# Substitutions in a minibinder against RsmD

The target is 16S rRNA (guanine(966)-N(2))-methyltransferase RsmD from Bacteroidota.

Target sequence: MRIVGGQYKGRQFTPGKSFKARPTTDMAKESLFNILQNKVDFEQITVLDLFSGTGSISFEFASRGCQDITSVEQNFHHHRFIQEVIAKLGERHIKAIKANAFVFVEKTAKTYDLIFADPPYDHKQFAEIPTVILSKEILKPGGLFILEHSKNYDFSNYTQFTEQRNYGSVHFSFFRK

Starting binder sequence: NEEEVLKKLKELFEKAVKEHPDWTDSELEQELDRIAEENGGDKVSVSAFWDLFDYAKEFKKKQ

Structure prediction before any mutation:
């Protein structure tokens, strides 16, 4: 995992040799955050990173000055890695939570200005994720939801859908509540 | 003791891989991770745990 912008730019953390694939390319991340720079004030928003994996997206938000980040990952080993990177960076604005994403969304009382989700592409409930997020108070009115997906999904029929951006095989669908 | 936990986890990982030849890479990672959490995985270092994942993936390829 490499941080591609902000105060931590160029920092790199590798959990082990079996973790050689990147879930989102450096180019796709850089492009996403260039778009977000024009849509949000990083220092003023509350962010939820669902299915955070190794925390790649959470650390990009923190690197750019976001002061309130919740990072949700169910995998015990990924969660421990996120906590290790937080400690190595001295990062104070990421709250790492080990939880199932759907359970967390159902139970949390906290609301967010921006929610990012990067579920595994073979997740059995993948197509339901926008409906679940957009129907709940967890995303504030006027809030931004971003879903990373493959070319096999098209969410343009959602009323809240605003745009899609594609960077190679990585697709981002944007929704405004 | 970390050595005893690692030995036990290796045996549990081998058994699980043998019993589930149809797991995708994603299912393998998720299920082995859950086995480790339930069997003292917090008592081993992050790097040793990732080495066990490397071992389990190679073990699966030989099945």
């Amino acid at each position: 995992m490499r941080i591609v912008g902000g105060q931590y730019k160029g920092r790199q953390f590798t959990p082990g040799k079996s973790f050689k694939a990147r879930p989102t390319t450096d180019m796709a991340k850089e492009s996403l955050f260039n778009i977000l720079q024009n849509k949000v004030d990083f220092e003023q928003i509350t962010v939820l990173d669902l299915f955070s994996g190794t925390g790649s997206i959470s650390f990009e938000f923190a690197s750019r000055g976001c002061q309130d980040i919740t990072s949700v990952e169910q995998n015990f080993h990924h969660h421990r890695f996120i906590q290790e990177v937080i400690a190595k960076l001295g990062e104070r604005h990421i709250k790492a939570i080990k939880a199932n994403a759907f359970v967390f969304v159902e139970k949390t009382a906290k609301t967010y200005d921006l929610i990012f989700a990067d579920p595994p592409y073979d997740h059995k409930q993948f197509a339901e994720i926008p409906t679940v997020i957009l129907s709940k108070e967890i995303l504030k009115p006027g809030g931004l939801f971003i879903l990373e997906h493959s070319k096999n999904y098209d969410f343009s029929n959602y009323t809240q859908f605003t745009e899609q951006r594609n960077y190679g095989s990585v697709h981002f669908s944007f929704f405004r509540k | 003791n970390e050595e005893e936990v690692l030995k036990k986890l290796k045996e549990l990982f081998e058994k699980a891989v043998k019993e589930h030849p149809d797991w995708t890479d994603s299912e393998l990672e998720q299920e082995l991770d859950r086995i480790a959490e339930e069997n003292g995985g917090d008592k081993v270092s992050v790097s040793a745990f990732w080495d066990l994942f490397d071992y389990a993936k190679e073990f699966k390829k030989k099945q």

Nothing here is measured in a lab: all structures and outcomes are computed predictions.

## Helices 2 and 3 against the target's Phe76 and His77

Could changing glutamine 30 to isoleucine and glutamate 37 to phenylalanine give the binder a tighter hold on the target?

Prediction: No, a looser hold is expected, so the starting design remains the template, the best design so far and the basis of each new mutant. The binder's Gln30 has no stable contact, but its Glu37 lies against target Phe76 and forms a salt bridge with target Lys98. Phenylalanine cannot supply that charge, which may be why the mutant has no reliable placement.

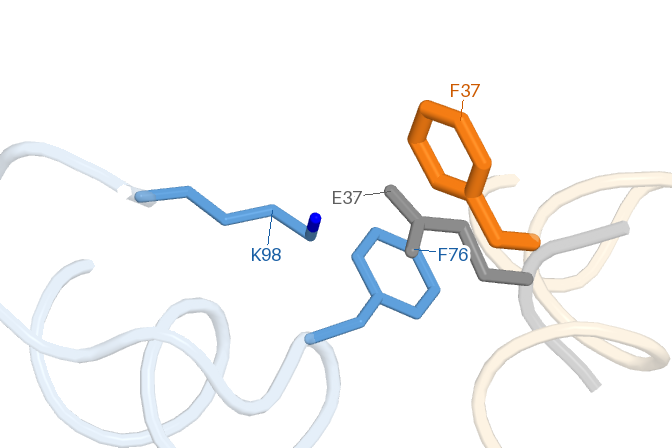
Glutamate 37 to phenylalanine near target Phe76 and Lys98, with the old side chain gray, the new one orange and target residues blue. Dashes in these pictures mark polar contacts in a single prediction; a bond that most other predictions lack is treated as absent in the text.

Compared with the template, does the mutant with glutamine 30 to methionine and tryptophan 50 to isoleucine have improved binding?

Prediction: No, computed binding declines. On binder helix 3, Trp50 rests against the target's Pro15, His77 and His78. Isoleucine may cover that surface poorly, though the mutant's position is too uncertain to tell.

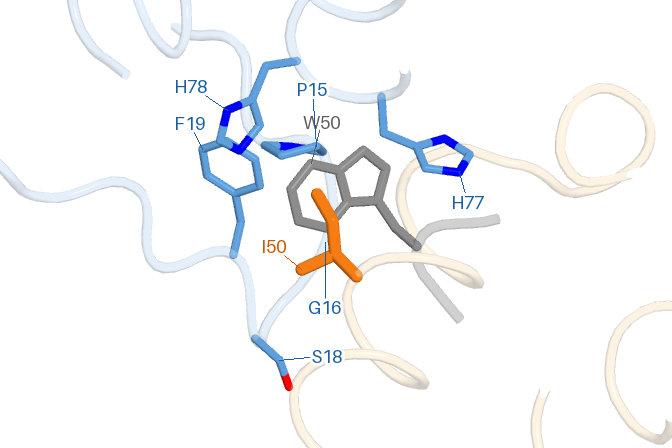
Tryptophan 50 to isoleucine near target Pro15, His77 and His78.

Would the mutant with aspartate 33 to glutamate and valine 46 to glutamate outcompete the template?

Prediction: No, it would plausibly lose, and no clear binding arrangement emerges. The binder's Asp33 hydrogen-bonds to the backbone of target Phe76 and His77, a geometry that a longer side chain could spoil. Binder Val46 also gives up its nonpolar surface against target Arg80.

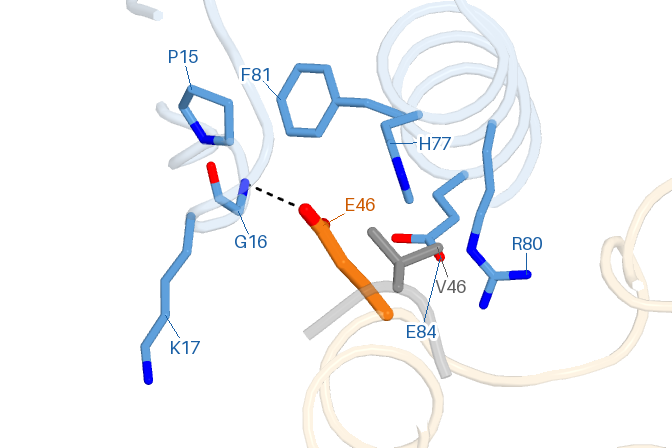
Valine 46 to glutamate near target Arg80, Phe81 and Glu84.

Is the mutant with serine 26 to asparagine, aspartate 33 to tyrosine and phenylalanine 49 to isoleucine a weaker or stronger partner?

Prediction: Weaker, as modelled, with its docking unresolved. Binder Ser26 only grazes target Pro120 and Asp122. The likelier costs are losing the Asp33 carboxylate and the Phe49 ring, both of which meet the target's His77.

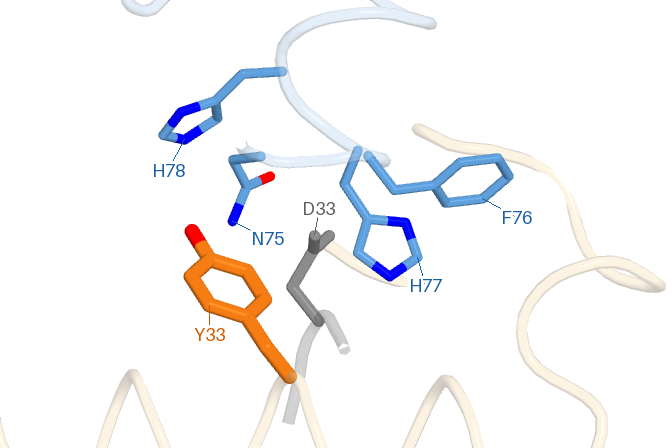
Aspartate 33 to tyrosine near target Asn75, Phe76 and His77.

## The binder's loop and helix 3

How does the mutant with glycine 41 to glutamate and phenylalanine 53 to arginine fare compared with the template?

Prediction: It fares worse and cannot be placed with confidence. Binder Gly41, in the loop between helices 2 and 3, hydrogen-bonds through its backbone to target Arg80, while Phe53 has no lasting contact. A long, charged side chain might disturb the loop, but either substitution could be responsible.

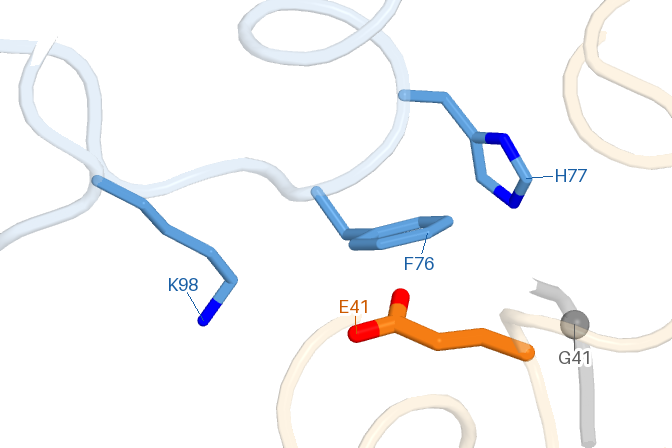
Glycine 41 to glutamate near target Phe76, His77 and Lys98.

Could aspartate 33 to glutamate, valine 46 to alanine and tryptophan 50 to tyrosine tighten the binder's hold?

Prediction: No, the modelled hold is looser, and the new contacts are uncertain. The mutant lengthens the side chain that bonds to the target's backbone and shrinks those against target Arg80 and His78. Any of these could impair the fit.

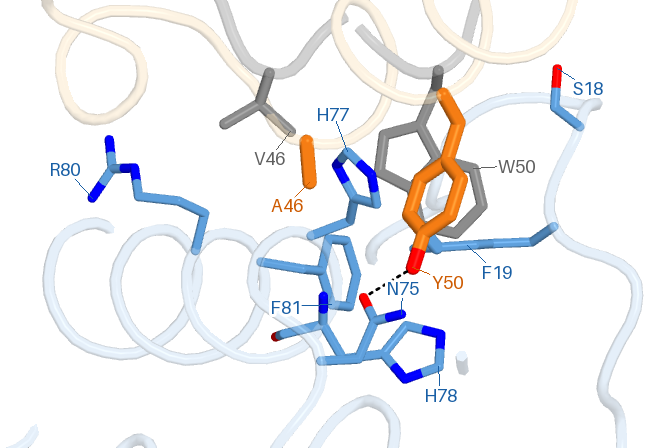
Tryptophan 50 to tyrosine and valine 46 to alanine near target His77, His78 and Arg80.

Does binding improve over the template with tryptophan 50 to aspartate and phenylalanine 53 to leucine?

Prediction: Yes, predicted binding improves greatly, and this mutant becomes the template. Where tryptophan leaned on the target, Asp50 hydrogen-bonds to the backbone of target Lys17 and Ser18 and to the side chains of Ser18 and His77. A small carboxylate seems well suited to this cluster of donors.

Binder Leu53 settles against target Ser18 and His77, where phenylalanine had no steady contact, so the credit cannot be divided. Elsewhere, binder Ala36 now meets target Phe76, while hydrogen bonds from Glu29 to target His78 and from Asp54 to target Ser18 disappear.

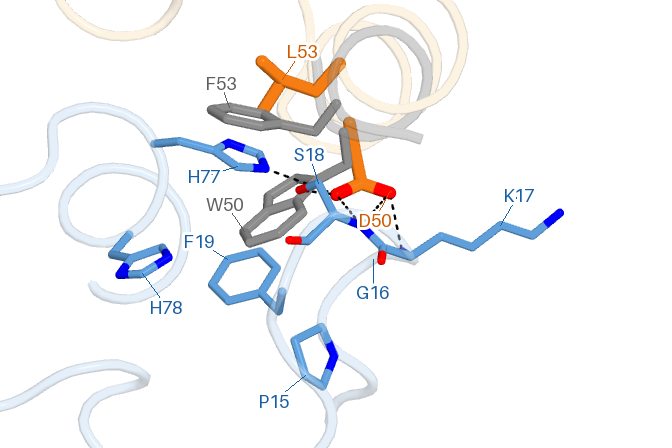
Tryptophan 50 to aspartate and phenylalanine 53 to leucine near target Lys17, Ser18 and His77.

Would a mutant carrying aspartate 42 to arginine, valine 46 to phenylalanine and aspartate 50 to proline outcompete the template?

Prediction: No, it would plausibly lose by a wide margin, and it finds no convincing position. Proline cannot reproduce the hydrogen bonds of binder Asp50 and tends to distort helices. Phenylalanine may crowd the spot where Val46 meets target Arg80, Phe81 and Glu84. Binder Asp42 has only marginal contacts to lose.

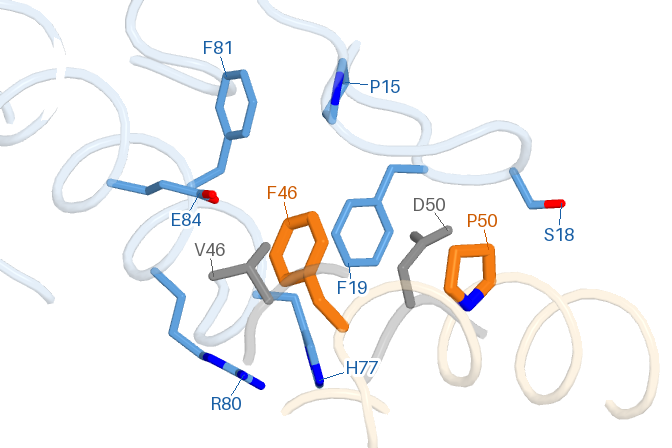
Valine 46 to phenylalanine and aspartate 50 to proline near target Ser18, His77 and Arg80.

Do aspartate 50 to serine and lysine 57 to arginine make a weaker or stronger partner?

Prediction: Weaker, the computation suggests. Binder Ser50 keeps a hydrogen bond to target His77 but loses those to target Lys17 and Ser18. Where Lys57 merely brushed target Ser18, Arg57 brings its positive charge close to target Lys20, probably adding repulsion.

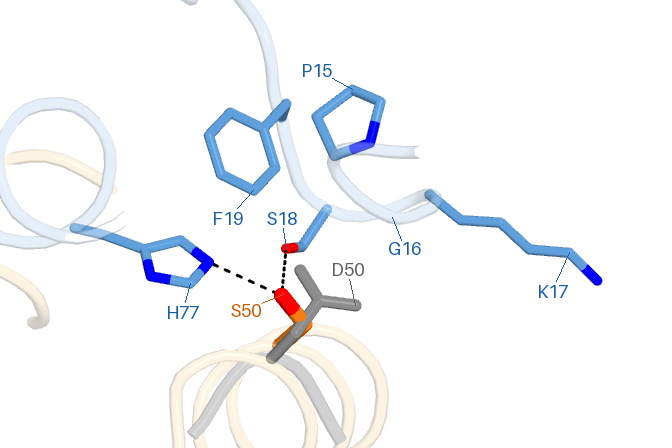
Aspartate 50 to serine near target Lys17, Ser18 and His77.

## Around the target's helix from Phe76 to Arg80

How does the binder fare with alanine 36 to methionine and phenylalanine 49 to tyrosine?

Prediction: It fares far worse than the template, with no dependable placement. Binder Ala36 touches target Phe76, and Phe49 lies against target His77. Both substitutions add bulk, and the tyrosine hydroxyl may lack room or a hydrogen-bond partner.

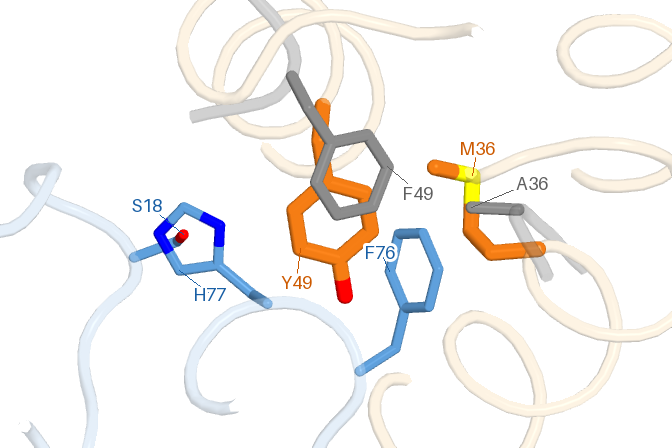
Phenylalanine 49 to tyrosine and alanine 36 to methionine near target Ser18, Phe76 and His77.

Could serine 45 to glutamate and phenylalanine 49 to histidine give a tighter hold?

Prediction: No, a far looser hold is expected, and the complex is poorly defined. Binder Ser45 scarcely reaches target Arg80, so suspicion falls more on position 49. Histidine's smaller, more polar ring may be a poor replacement against target His77.

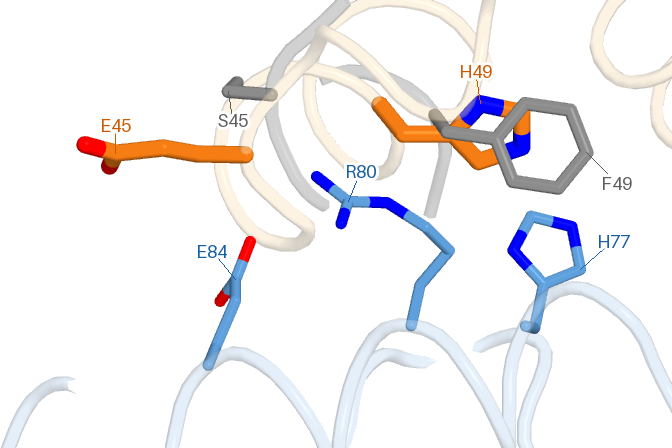
Phenylalanine 49 to histidine and serine 45 to glutamate near target His77, Arg80 and Glu84.

Compared with the template, does alanine 36 to methionine together with lysine 57 to glutamine improve binding?

Prediction: No, modelled binding declines. Binder Met36 touches target Phe76 as alanine did, and Gln57 loses only a faint contact with target Ser18, so the contacts explain little. Since methionine is accommodated here, Tyr49 may be the larger problem in the earlier Met36 mutant.

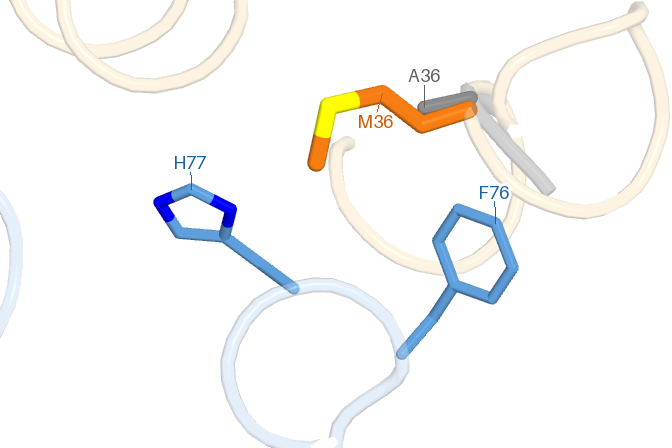
Alanine 36 to methionine near target Phe76 and His77.

Would the mutant with aspartate 33 to glutamate and aspartate 42 to alanine outcompete the template?

Prediction: No, it would plausibly lose heavily, and where it sits is unclear. Binder Asp42 only skims target Phe76 and Arg80, whereas Asp33 bonds to the target's backbone near the start of a helix. Glutamate preserves the charge, which suggests that reach matters at position 33.

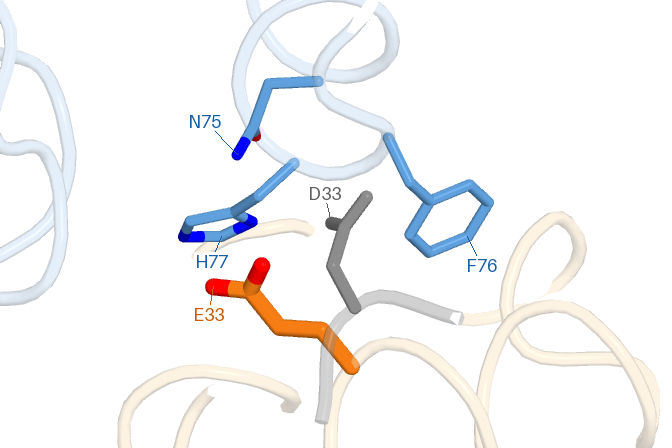
Aspartate 33 to glutamate near target Asn75, Phe76 and His77.

## The target's loop around Ser18

Is the binder a weaker or stronger partner with aspartate 33 to leucine, glutamate 37 to tryptophan and aspartate 50 to threonine?

Prediction: Much weaker, as computed, with no trustworthy docking. Three carboxylates go at once: two that bond to the target's backbone and one that pairs with its Lys98. The uncharged replacements probably cannot rebuild that network, even with threonine's hydroxyl.

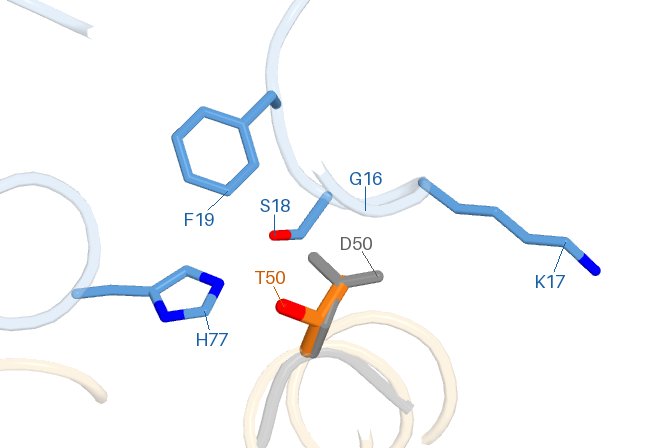
Aspartate 50 to threonine near target Lys17, Ser18 and His77, with the mutant laid onto the template's pose.

How does the mutant with aspartate 33 to glutamate, aspartate 42 to proline and aspartate 50 to tyrosine compare with the template?

Prediction: It fares far worse, and its orientation is unresolved. Both aspartates that bond to the target's backbone are again replaced. Tyrosine is probably too large to mimic Asp50 beside target Ser18, and proline may constrain the binder's loop.

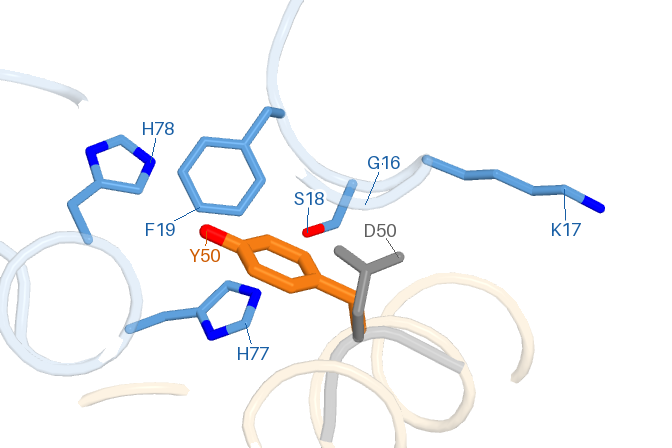
Aspartate 50 to tyrosine near target Lys17, Ser18 and His77, with the mutant superimposed on the template's pose.

## The rim of the interface and beyond

Could glutamate 38 to lysine, glycine 41 to alanine and lysine 57 to leucine give the binder a tighter hold?

Prediction: Yes, a tighter hold is expected, and all three substitutions enter the template. Binder Ala41 keeps the backbone hydrogen bond to target Arg80 and adds contact with target Phe76. Leu57 lies against target Lys20, plausibly helped by carrying no positive charge. Binder Lys38, like the glutamate before it, has no regular partner.

Meanwhile, binder Glu29 gains a hydrogen bond to target Asn75, and Asp50 nestles against target His77. Ala36 loses touch with target Phe76, and Val46 with target Phe81. No single substitution can be credited.

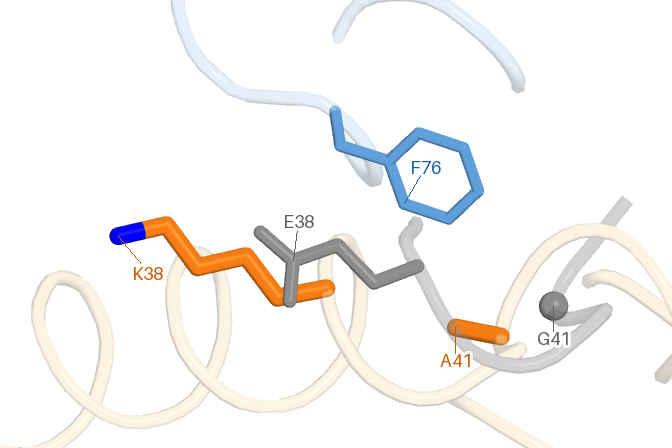
Glycine 41 to alanine and glutamate 38 to lysine, shown with target Phe76.

Does the mutant with glutamate 11 to alanine and alanine 36 to glycine bind better than the template?

Prediction: Yes, computed binding improves, and both substitutions are carried forward. Neither binder position, 11 in helix 1 or 36 in helix 2, touches the target consistently before or after, so the contacts leave this gain unexplained.

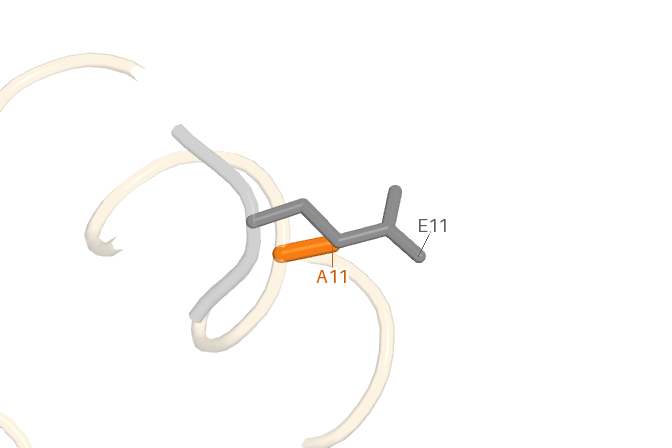
Glutamate 11 to alanine, with no target residue close enough to draw.

Would glutamate 29 to aspartate, serine 45 to aspartate and leucine 53 to methionine let the binder outcompete the template?

Prediction: No, it would plausibly fall far behind, so the template stands. Binder Asp29 loses the hydrogen bond to target Asn75, presumably through its shorter reach. Met53 only grazes target Ser18, where leucine fitted against both Ser18 and His77. Asp45, like serine, hardly meets target Arg80.

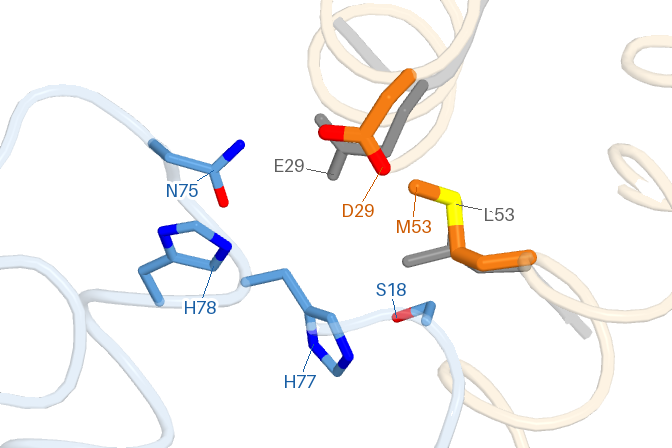
Leucine 53 to methionine and glutamate 29 to aspartate near target Ser18, Asn75 and His77.

## The whole interface

The best design overall has this sequence: NEEEVLKKLKALFEKAVKEHPDWTDSELEQELDRIGEKNGADKVSVSAFDDLLDYALEFKKKQ

It carries Ala11, Gly36, Lys38, Ala41, Asp50, Leu53 and Leu57. It is predicted to bind far better than the starting design, with a confidently modelled interface.

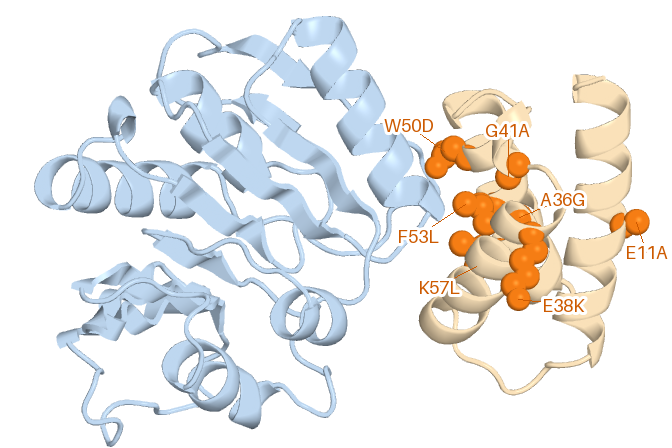
The whole final complex, with the target pale blue, the binder pale orange and side chains that differ from the start as orange spheres.

The predictions favor two short carboxylates that bond to the target's backbone: binder Asp33 at target Phe76 and His77, and binder Asp50 at target Lys17 and Ser18. Longer acids appear to suit positions 29 and 37, which reach target Asn75 and Lys98. Binder Asp54 adds a salt bridge to target Lys20.

Around these, the predictions favor nonpolar side chains: Phe49 and Leu53 against target His77, Val46 against target Arg80, and Leu57 against target Lys20. In the binder's loop, the small Ala41 joins Asp42 against target Phe76, while the backbones of Ala41 and Val44 hydrogen-bond to target Arg80.

Because every mutant combines substitutions, advice on any one position is an inference. With that caution, the predictions argue against replacing either Asp33 or Asp50, shortening Glu29, removing the charge at 37, putting a polar ring at 49, using methionine at 36 or 53, or placing a positive charge beside the target's Lys20.